Mutating a minibinder against a DUF945 domain-containing protein

The site on this target, a DUF945 domain-containing protein from Flavobacteriaceae, posed a problem of mixed chemistry. Aromatic and aliphatic side chains on its strands and a helix lay beside polar, partly charged loops, so a binder had to cover nonpolar surface without stranding polar groups away from water. All structures and effects described here were model-based predictions, and none was tested experimentally.

Target sequence: MYLDRLQQDEIFVPSEIKPLKTLTGIDPRSGLENVIISNGKIINVVSARYGHILNELFFKQAEQKLLDAGLNFHKRTINRDDRSFIMDFIIEDHNQFTIKNDKDTILPMLRFKNSYDGREKTSGHFGFYRKICSNGLHIAQAEVAFSMN

Starting 72-residue minibinder: MEEVSERRVRLVFFGGRVVLELVFRTVRKSPDEYVGQKTNVKVTVDDKVREYEIILSRNPDGTITFRRRERR

Folding the sequences together gives this model.
């Protein structure tokens, strides 16, 4: 489902990270020291060194950094569920970036990903968004710029 | 070919652990015809640097060529 009107704060489900022992009473072991909780459920068990990154914080900061850089863009969210998000920033209104004709527009695109359950590494991708028909077949092609473990 | 314009962007994430630097260039075949985009991507992750170039161009038959070249 495309959730364009829900690209704002409403689409992000919060999560927490807490010590395993505090929540469950189970003694921690190396690599298994903390839990990630979302909607009252444990959704992952992680190490003490795990850098928990909130989806809302990561994607809003990515957007703000693009705004601070003076880019004009359109957001497009691909929400797989409450835990895993992909957000596209399609660069618009900059003729220097595009190969134009009225019917085949190719725009630069940045794609960012994050998840709480390991399905998506925290990553950024650079690629292109191609609009190839008047009412909207959109084809995106992106290559990994960075990926965090 | 001739570069028409250039836009430079620097994005810093995770307290400086990730630095993404993009240079977008529009290129043209002649004064009146734009034929492509060239984007230089430089990524630093924990002081390890990777740099590559993405070239997107429109061919005479109307098809689009996408090329990636690794740089140092």
């Amino acid at each position: 489902m495309y959730l364009d009107r829900l690209q704002q704060d409403e689409i992000f489900v919060p999560s927490e990270i807490k010590p395993l022992k505090t929540l469950t009473g189970i003694d921690p072991r190396s690599g298994l020291e903390n839990v990630i909780i979302s909607n009252g459920k444990i959704i992952n068990v992680v190490s003490a060194r795990y850098g928990h990154i909130l989806n809302e914080l990561f994607f809003k900061q990515a957007e703000q950094k693009l705004l601070d850089a003076g880019l004009n863009f359109h957001k497009r969210t691909i929400n797989r569920d409450d835990r895993s998000f992909i957000m596209d920033f399609i660069i618009e209104d900059h003729n220097q970036f595009t190969i134009k004709n009225d019917k085949d527009t190719i725009l630069p695109m940045l794609r960012f990903k994050n998840s709480y359950d390991g399905r998506e590494k925290t990553s950024g991708h650079f690629g292109f968004y191609r609009k190839i028909c008047s009412n909207g077949l959109h084809i995106a092609q992106a290559e990994v710029a960075f990926s965090m473990n | 070919m001739e570069e028409v314009s250039e836009r430079r962007v620097r994005l810093v994430f995770f307290g400086g652990r990730v630095v993404l630097e993009l240079v977008f260039r529009t290129v043209r075949k002649s004064p009146d015809e734009y034929v492509g985009q060239k984007t230089n991507v430089k990524v630093t992750v924990d002081d390890k640097v990777r740099e590559y170039e993405i070239i997107l161009s429109r061919n005479p038959d109307g098809t689009i060529t996408f090329r990636r070249r690794e740089r140092r």

Mutations always refer to the binder, and each mutant was made from, and compared with, the best design at that point, called the current lead.

1. L22->V shortened a strand 2 leucine that touched target L110 and F126. Predicted affinity was essentially unchanged, and the starting design remained the current lead. Valine kept F126 but no longer reached L110, and binder V12 and F13 lost their hold on target K65. The remaining nonpolar contact apparently sufficed in this background.

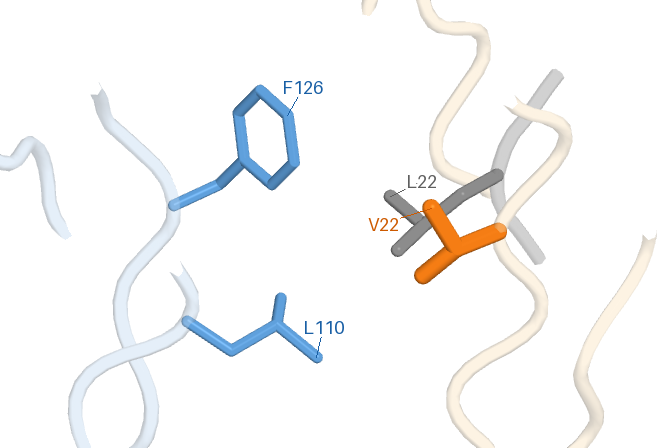
L22->V beside target L110 and F126, with the old side chain gray, the new one orange and target residues blue. Here and below, any dashes link polar atoms that lie close in one sampled model; the text follows the consensus of the predictions, so the two can differ.

2. F14->V + F24->K + L56->Y + R58->H altered a loop and strands 2 and 4. F14 had touched target I53, F58, T122 and M148; F24 had met target F97, P108 and F126; L56 had met target I99, I106 and F128; and R58 had lain against target I99 and formed a salt bridge with D104. The mutant was predicted to bind far worse and was discarded. No reliable binding arrangement emerged. Lysine in a hydrophobic pocket was a plausible cause, but no mutation was isolated.

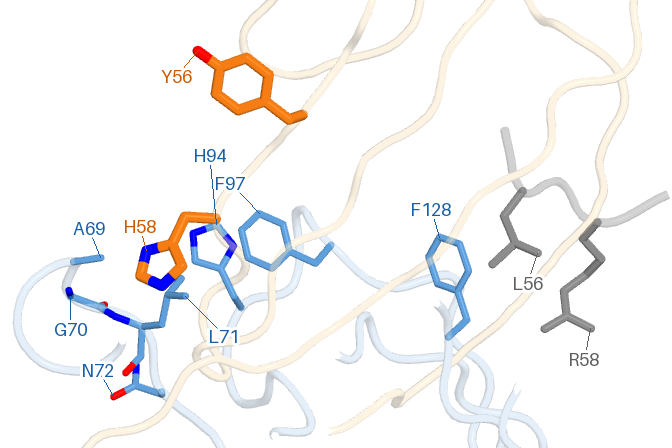
L56->Y and R58->H laid onto the earlier design's pose, with target residues including L71, H94, F97 and F128.

3. V12->A + R25->K + R58->F + R68->E changed strands 1, 2, 4 and 5. V12 had hydrogen-bonded through its backbone to target K65, R25 had grazed target Q96, and R58 and R68 had formed salt bridges with target D104 and E143, respectively. The predicted effect on binding was neutral, and the mutations were not kept. A12 retained the backbone bond, K25 had no stable partner, and F58 and E68 still touched target I99 and E143. Both salt bridges vanished, suggesting that they were dispensable here or that other changes compensated.

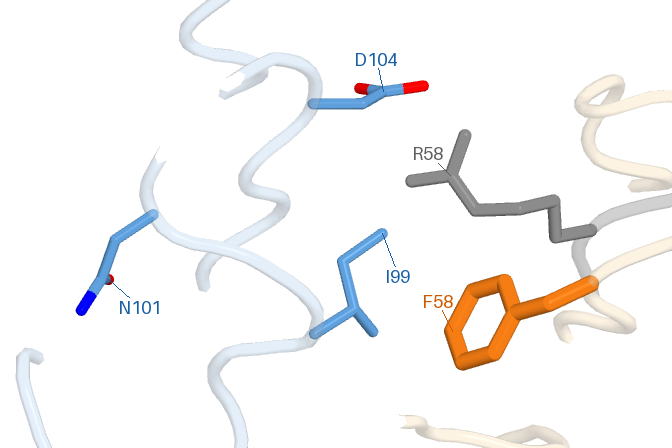
R58->F near target I99, N101 and D104.

4. I54->G removed a strand 4 side chain that rested on target F126 and F128. The mutant fell far below the current lead in the predictions and was dropped. It could not be placed reliably on the target. Glycine probably left the aromatic rings uncovered and may also have loosened the binder's strand.

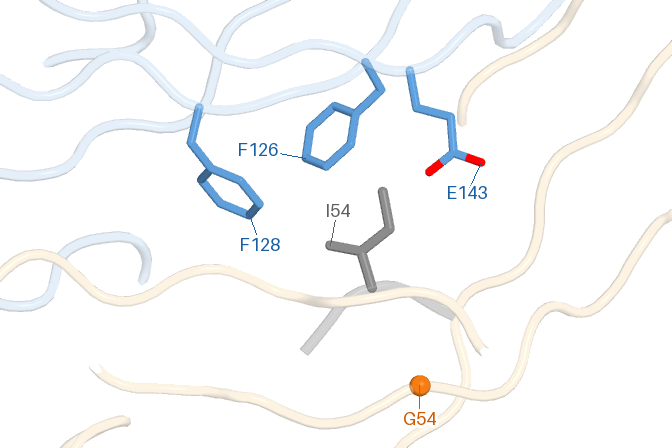
I54->G laid onto the earlier design's pose, with target F126, F128 and E143.

5. F13->V replaced a strand 1 ring lodged among target A62, K65, F112 and F146. This appeared to leave predicted affinity far lower, and F13 was retained. The model found no convincing complex. Valine, although hydrophobic, was presumably too short to fill the space between the target's helix and strands.

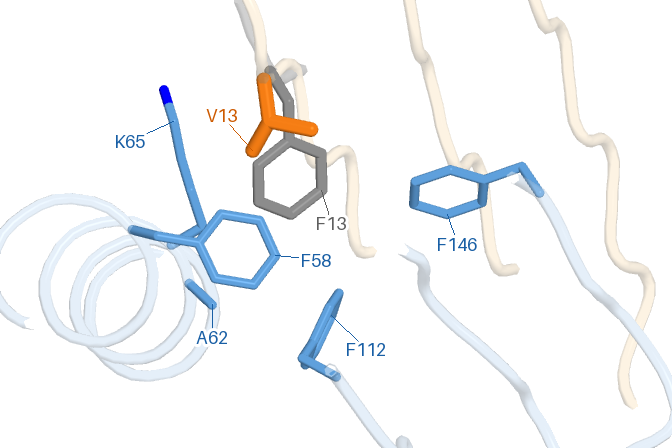
F13->V with target F58, A62, K65, F112 and F146.

6. S5->H + L20->S + F24->Y + R58->S affected strands 1, 2 and 4. S5 had touched target Q96, L20 had brushed target L110 and A145, F24 had sat among target F97, P108 and F126, and R58 had engaged target I99 and D104. Predicted affinity was sharply reduced, and the mutant was set aside. Its position on the target was uncertain. New hydroxyls at 20 and 24 may have suited their nonpolar surroundings poorly, though individual effects could not be separated.

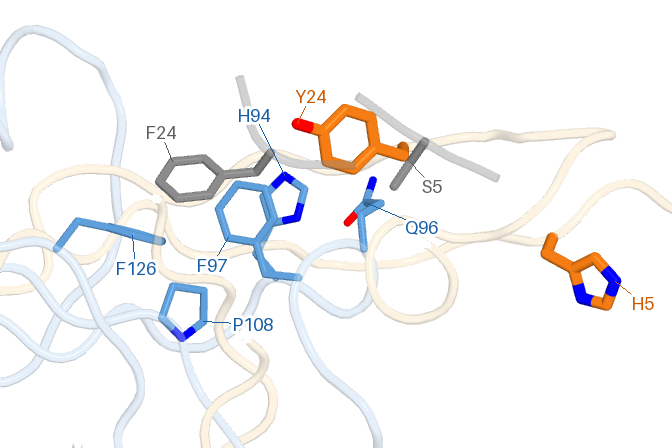
F24->Y and S5->H laid onto the earlier design's pose, with target H94, Q96, F97, P108 and F126.

7. I64->L moved the branch point of a strand 5 side chain that touched target I106 and R130. The mutant was predicted to bind better and became the current lead. Leucine kept I106, reached target D104 and hydrogen-bonded through its backbone to target R130. Elsewhere, binder L20 gained target F146, while the hydrogen bonds from binder V12 and Y52 lapsed. Since size and polarity were conserved, the benefit probably came from shape.

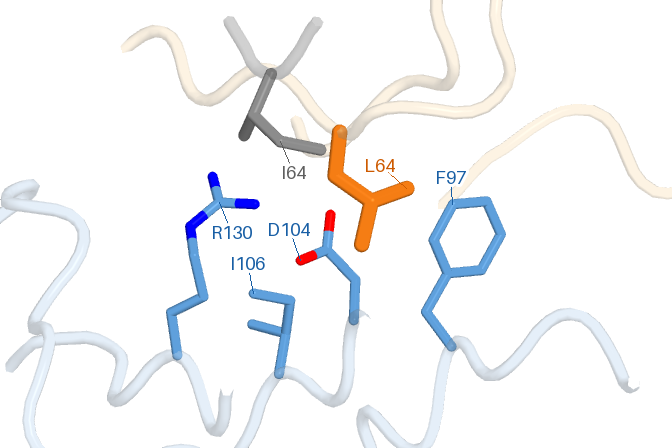
I64->L with target F97, D104, I106 and R130.

8. V45->E put a charge on strand 3, where valine had only skimmed target F146 and S147. The predicted effect on binding was negative, so V45 stayed. Glutamate lay against F146, but binder L20 lost that ring and binder R17 lost target M148. A carboxylate beside an aromatic face likely gave up hydration for little return.

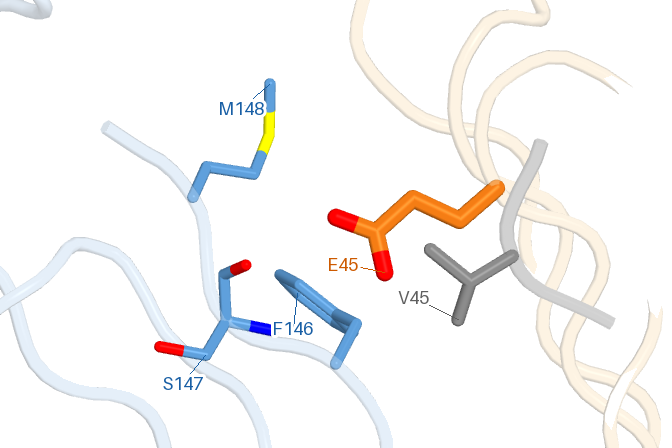
V45->E near target F146, S147 and M148.

9. S5->A + F14->D + T26->M + Q37->L changed a loop and strands 1 to 3. In the current lead, F14 touched target F58, S123, F146 and M148, whereas the other three had no persistent target contact. The mutant outperformed the current lead in the predictions, and all four mutations were carried forward. D14 hydrogen-bonded to the backbone of target N149, M26 met target Q96, L37 met target F97, and A5 remained unengaged. Binder F13 took up target M148, and R17 bonded to the backbone of target S147. Added nonpolar coverage and polar loop contacts may both have helped, but no single mutation could be credited.

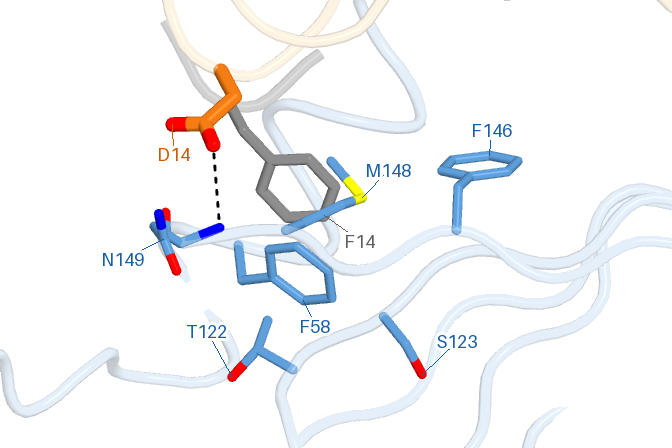
F14->D with target F58, T122, S123, F146, M148 and N149.

10. R17->Q neutralized the loop arginine that hydrogen-bonded to the backbone of target S147. This seemed to leave predicted affinity about where it was, and R17 was kept. Glutamine made no lasting contact. The lost bond was probably worth little, perhaps because water could replace it.

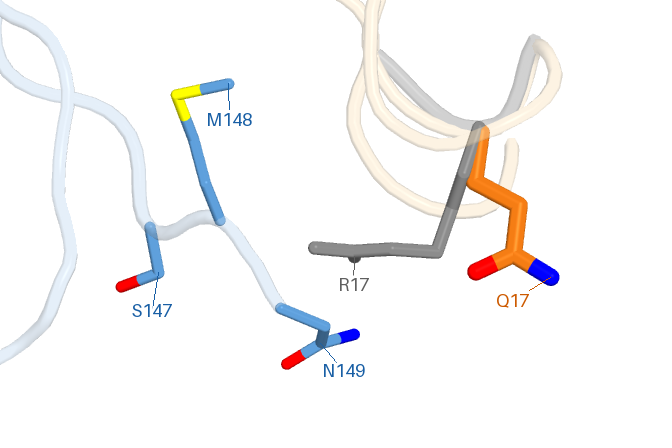
R17->Q near target S147, M148 and N149.

11. V43->Q introduced an amide on strand 3, where valine rested against target F146. Predicted affinity was greatly reduced, and the mutant was rejected. Glutamine still touched F146, but the binder shifted, and its F13 lost target K65 and M148. The longer, polar side chain likely fitted poorly in this nonpolar part of the interface.

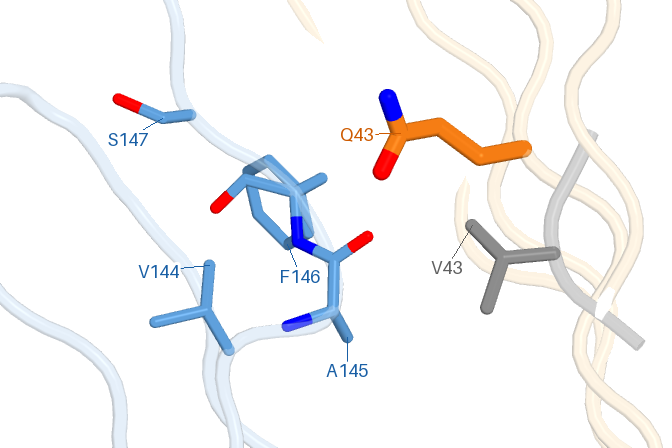
V43->Q with target V144, A145, F146 and S147.

12. F24->M + Y52->F + L56->F + R68->Q altered strands 2, 4 and 5. F24 had touched target P108 and F126, Y52 target V144, and L56 target I106 and F128, while R68 had hydrogen-bonded to the backbone of target E143. The mutant was predicted to bind worse and was not adopted. M24 reached target I91 and F97 but left F126, F52 kept V144, F56 added target I99, and Q68 preserved the backbone bond. Binder D14 and R17 lost their bonds to target N149 and S147. Those losses may have outweighed the new packing, though the responsible mutation was unknown.

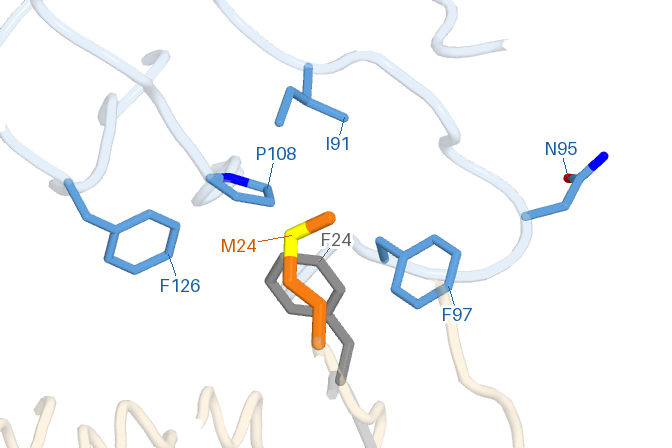
F24->M with target I91, N95, F97, P108 and F126.

13. I54->F enlarged the strand 4 residue that touched target F126, F128 and E143. The predicted effect on binding was positive, and this mutant became the current lead. Phenylalanine retained both aromatic partners and exchanged E143 for target V144, while binder L37 gained target P108. Together with the glycine mutant, this suggested that the patch rewarded a large hydrophobic side chain.

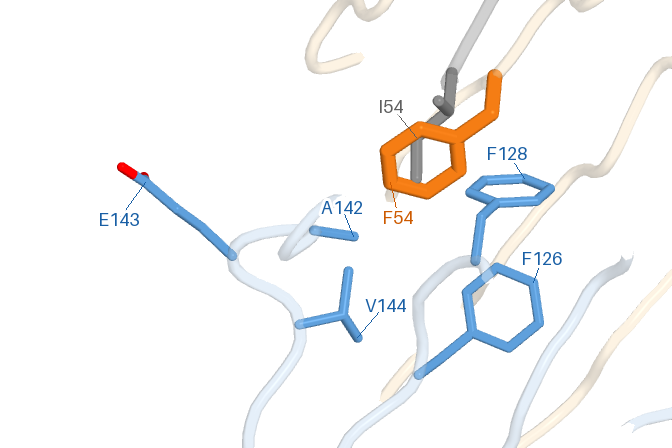
I54->F with target F126, F128, A142, E143 and V144.

14. R68->E reversed the charge of a strand 5 residue that formed a salt bridge with target E143. The mutant underperformed the current lead in the predictions, so arginine stayed. Glutamate had no steady partner, consistent with lost attraction and possible repulsion. The same mutation had been tolerated within mutant 3, so its cost probably depended on the background or had been masked there.

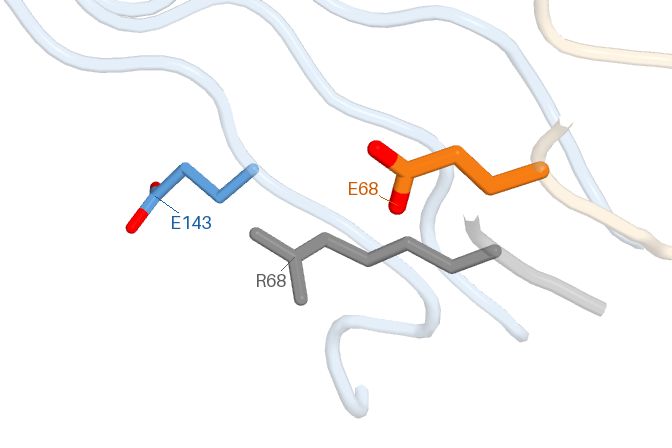
R68->E near target E143.

15. L22->V was applied to the current lead, in which this strand 2 leucine touched target F126. It appeared to leave predicted affinity far lower, and L22 was retained. Valine still touched F126, and the small contact changes elsewhere did not explain the large drop. Given the neutral result in mutant 1, the intervening mutations may have made the fit less forgiving.

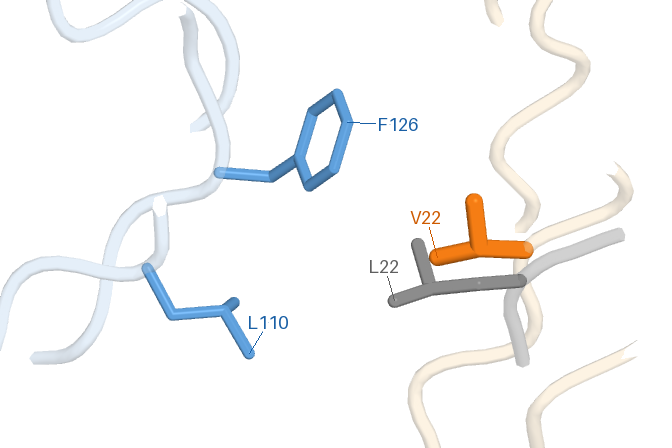
L22->V with target L110 and F126.

16. L64->F placed a ring on strand 5, where leucine touched target N101 and I106. Predicted affinity was reduced, and L64 was kept. Phenylalanine additionally reached target I99, K100 and D104, while binder Y34 lost target N95. Despite its wider reach, the ring may have crowded this largely polar loop.

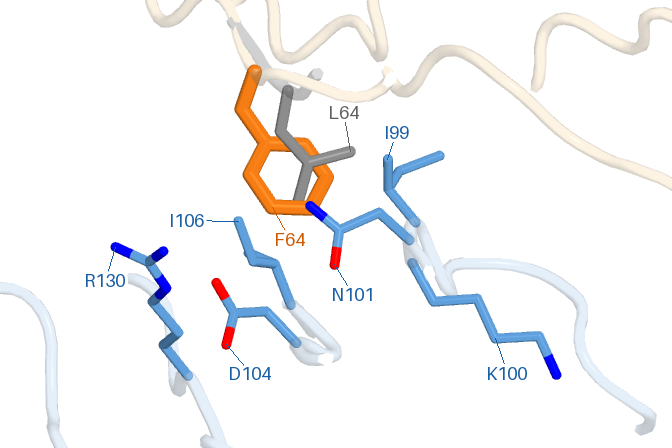
L64->F with target I99, K100, N101, D104, I106 and R130.

The best design overall was mutant 13, carrying S5->A + F14->D + T26->M + Q37->L + I54->F + I64->L. It was predicted to bind far better than the starting design, and its interface was modelled with confidence.

Final sequence: MEEVAERRVRLVFDGGRVVLELVFRMVRKSPDEYVGLKTNVKVTVDDKVREYEFILSRNPDGTLTFRRRERR

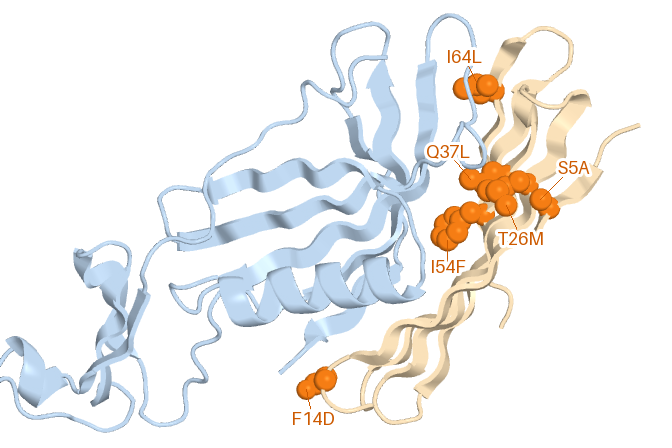
The final complex, with the target pale blue, the binder pale orange and side chains that differ from the start shown as orange spheres.

The predictions favored a binder sheet that covered the target's aromatic residues with well-fitted hydrophobic side chains. The clearest preferences were phenylalanine at binder position 13 against target F112 and F146, phenylalanine at 54 against target F126 and F128, valine at 43 against target F146, and leucine at 64 beside target I106. Leucine at 22, over target F126, mattered in the later background. Binder F24, M26, L37 and L56 extended the coverage toward target F97, I99 and P108, although none was varied alone.

At the rim, the predictions favored arginine over glutamate at binder position 68, opposite target E143. They accommodated aspartate at 14 as part of a combination and were indifferent between arginine and glutamine at 17. They argued against shrinking binder residues 13, 22 or 54, placing polar or charged groups at 43 or 45 beside target F146, and enlarging 64 to a ring.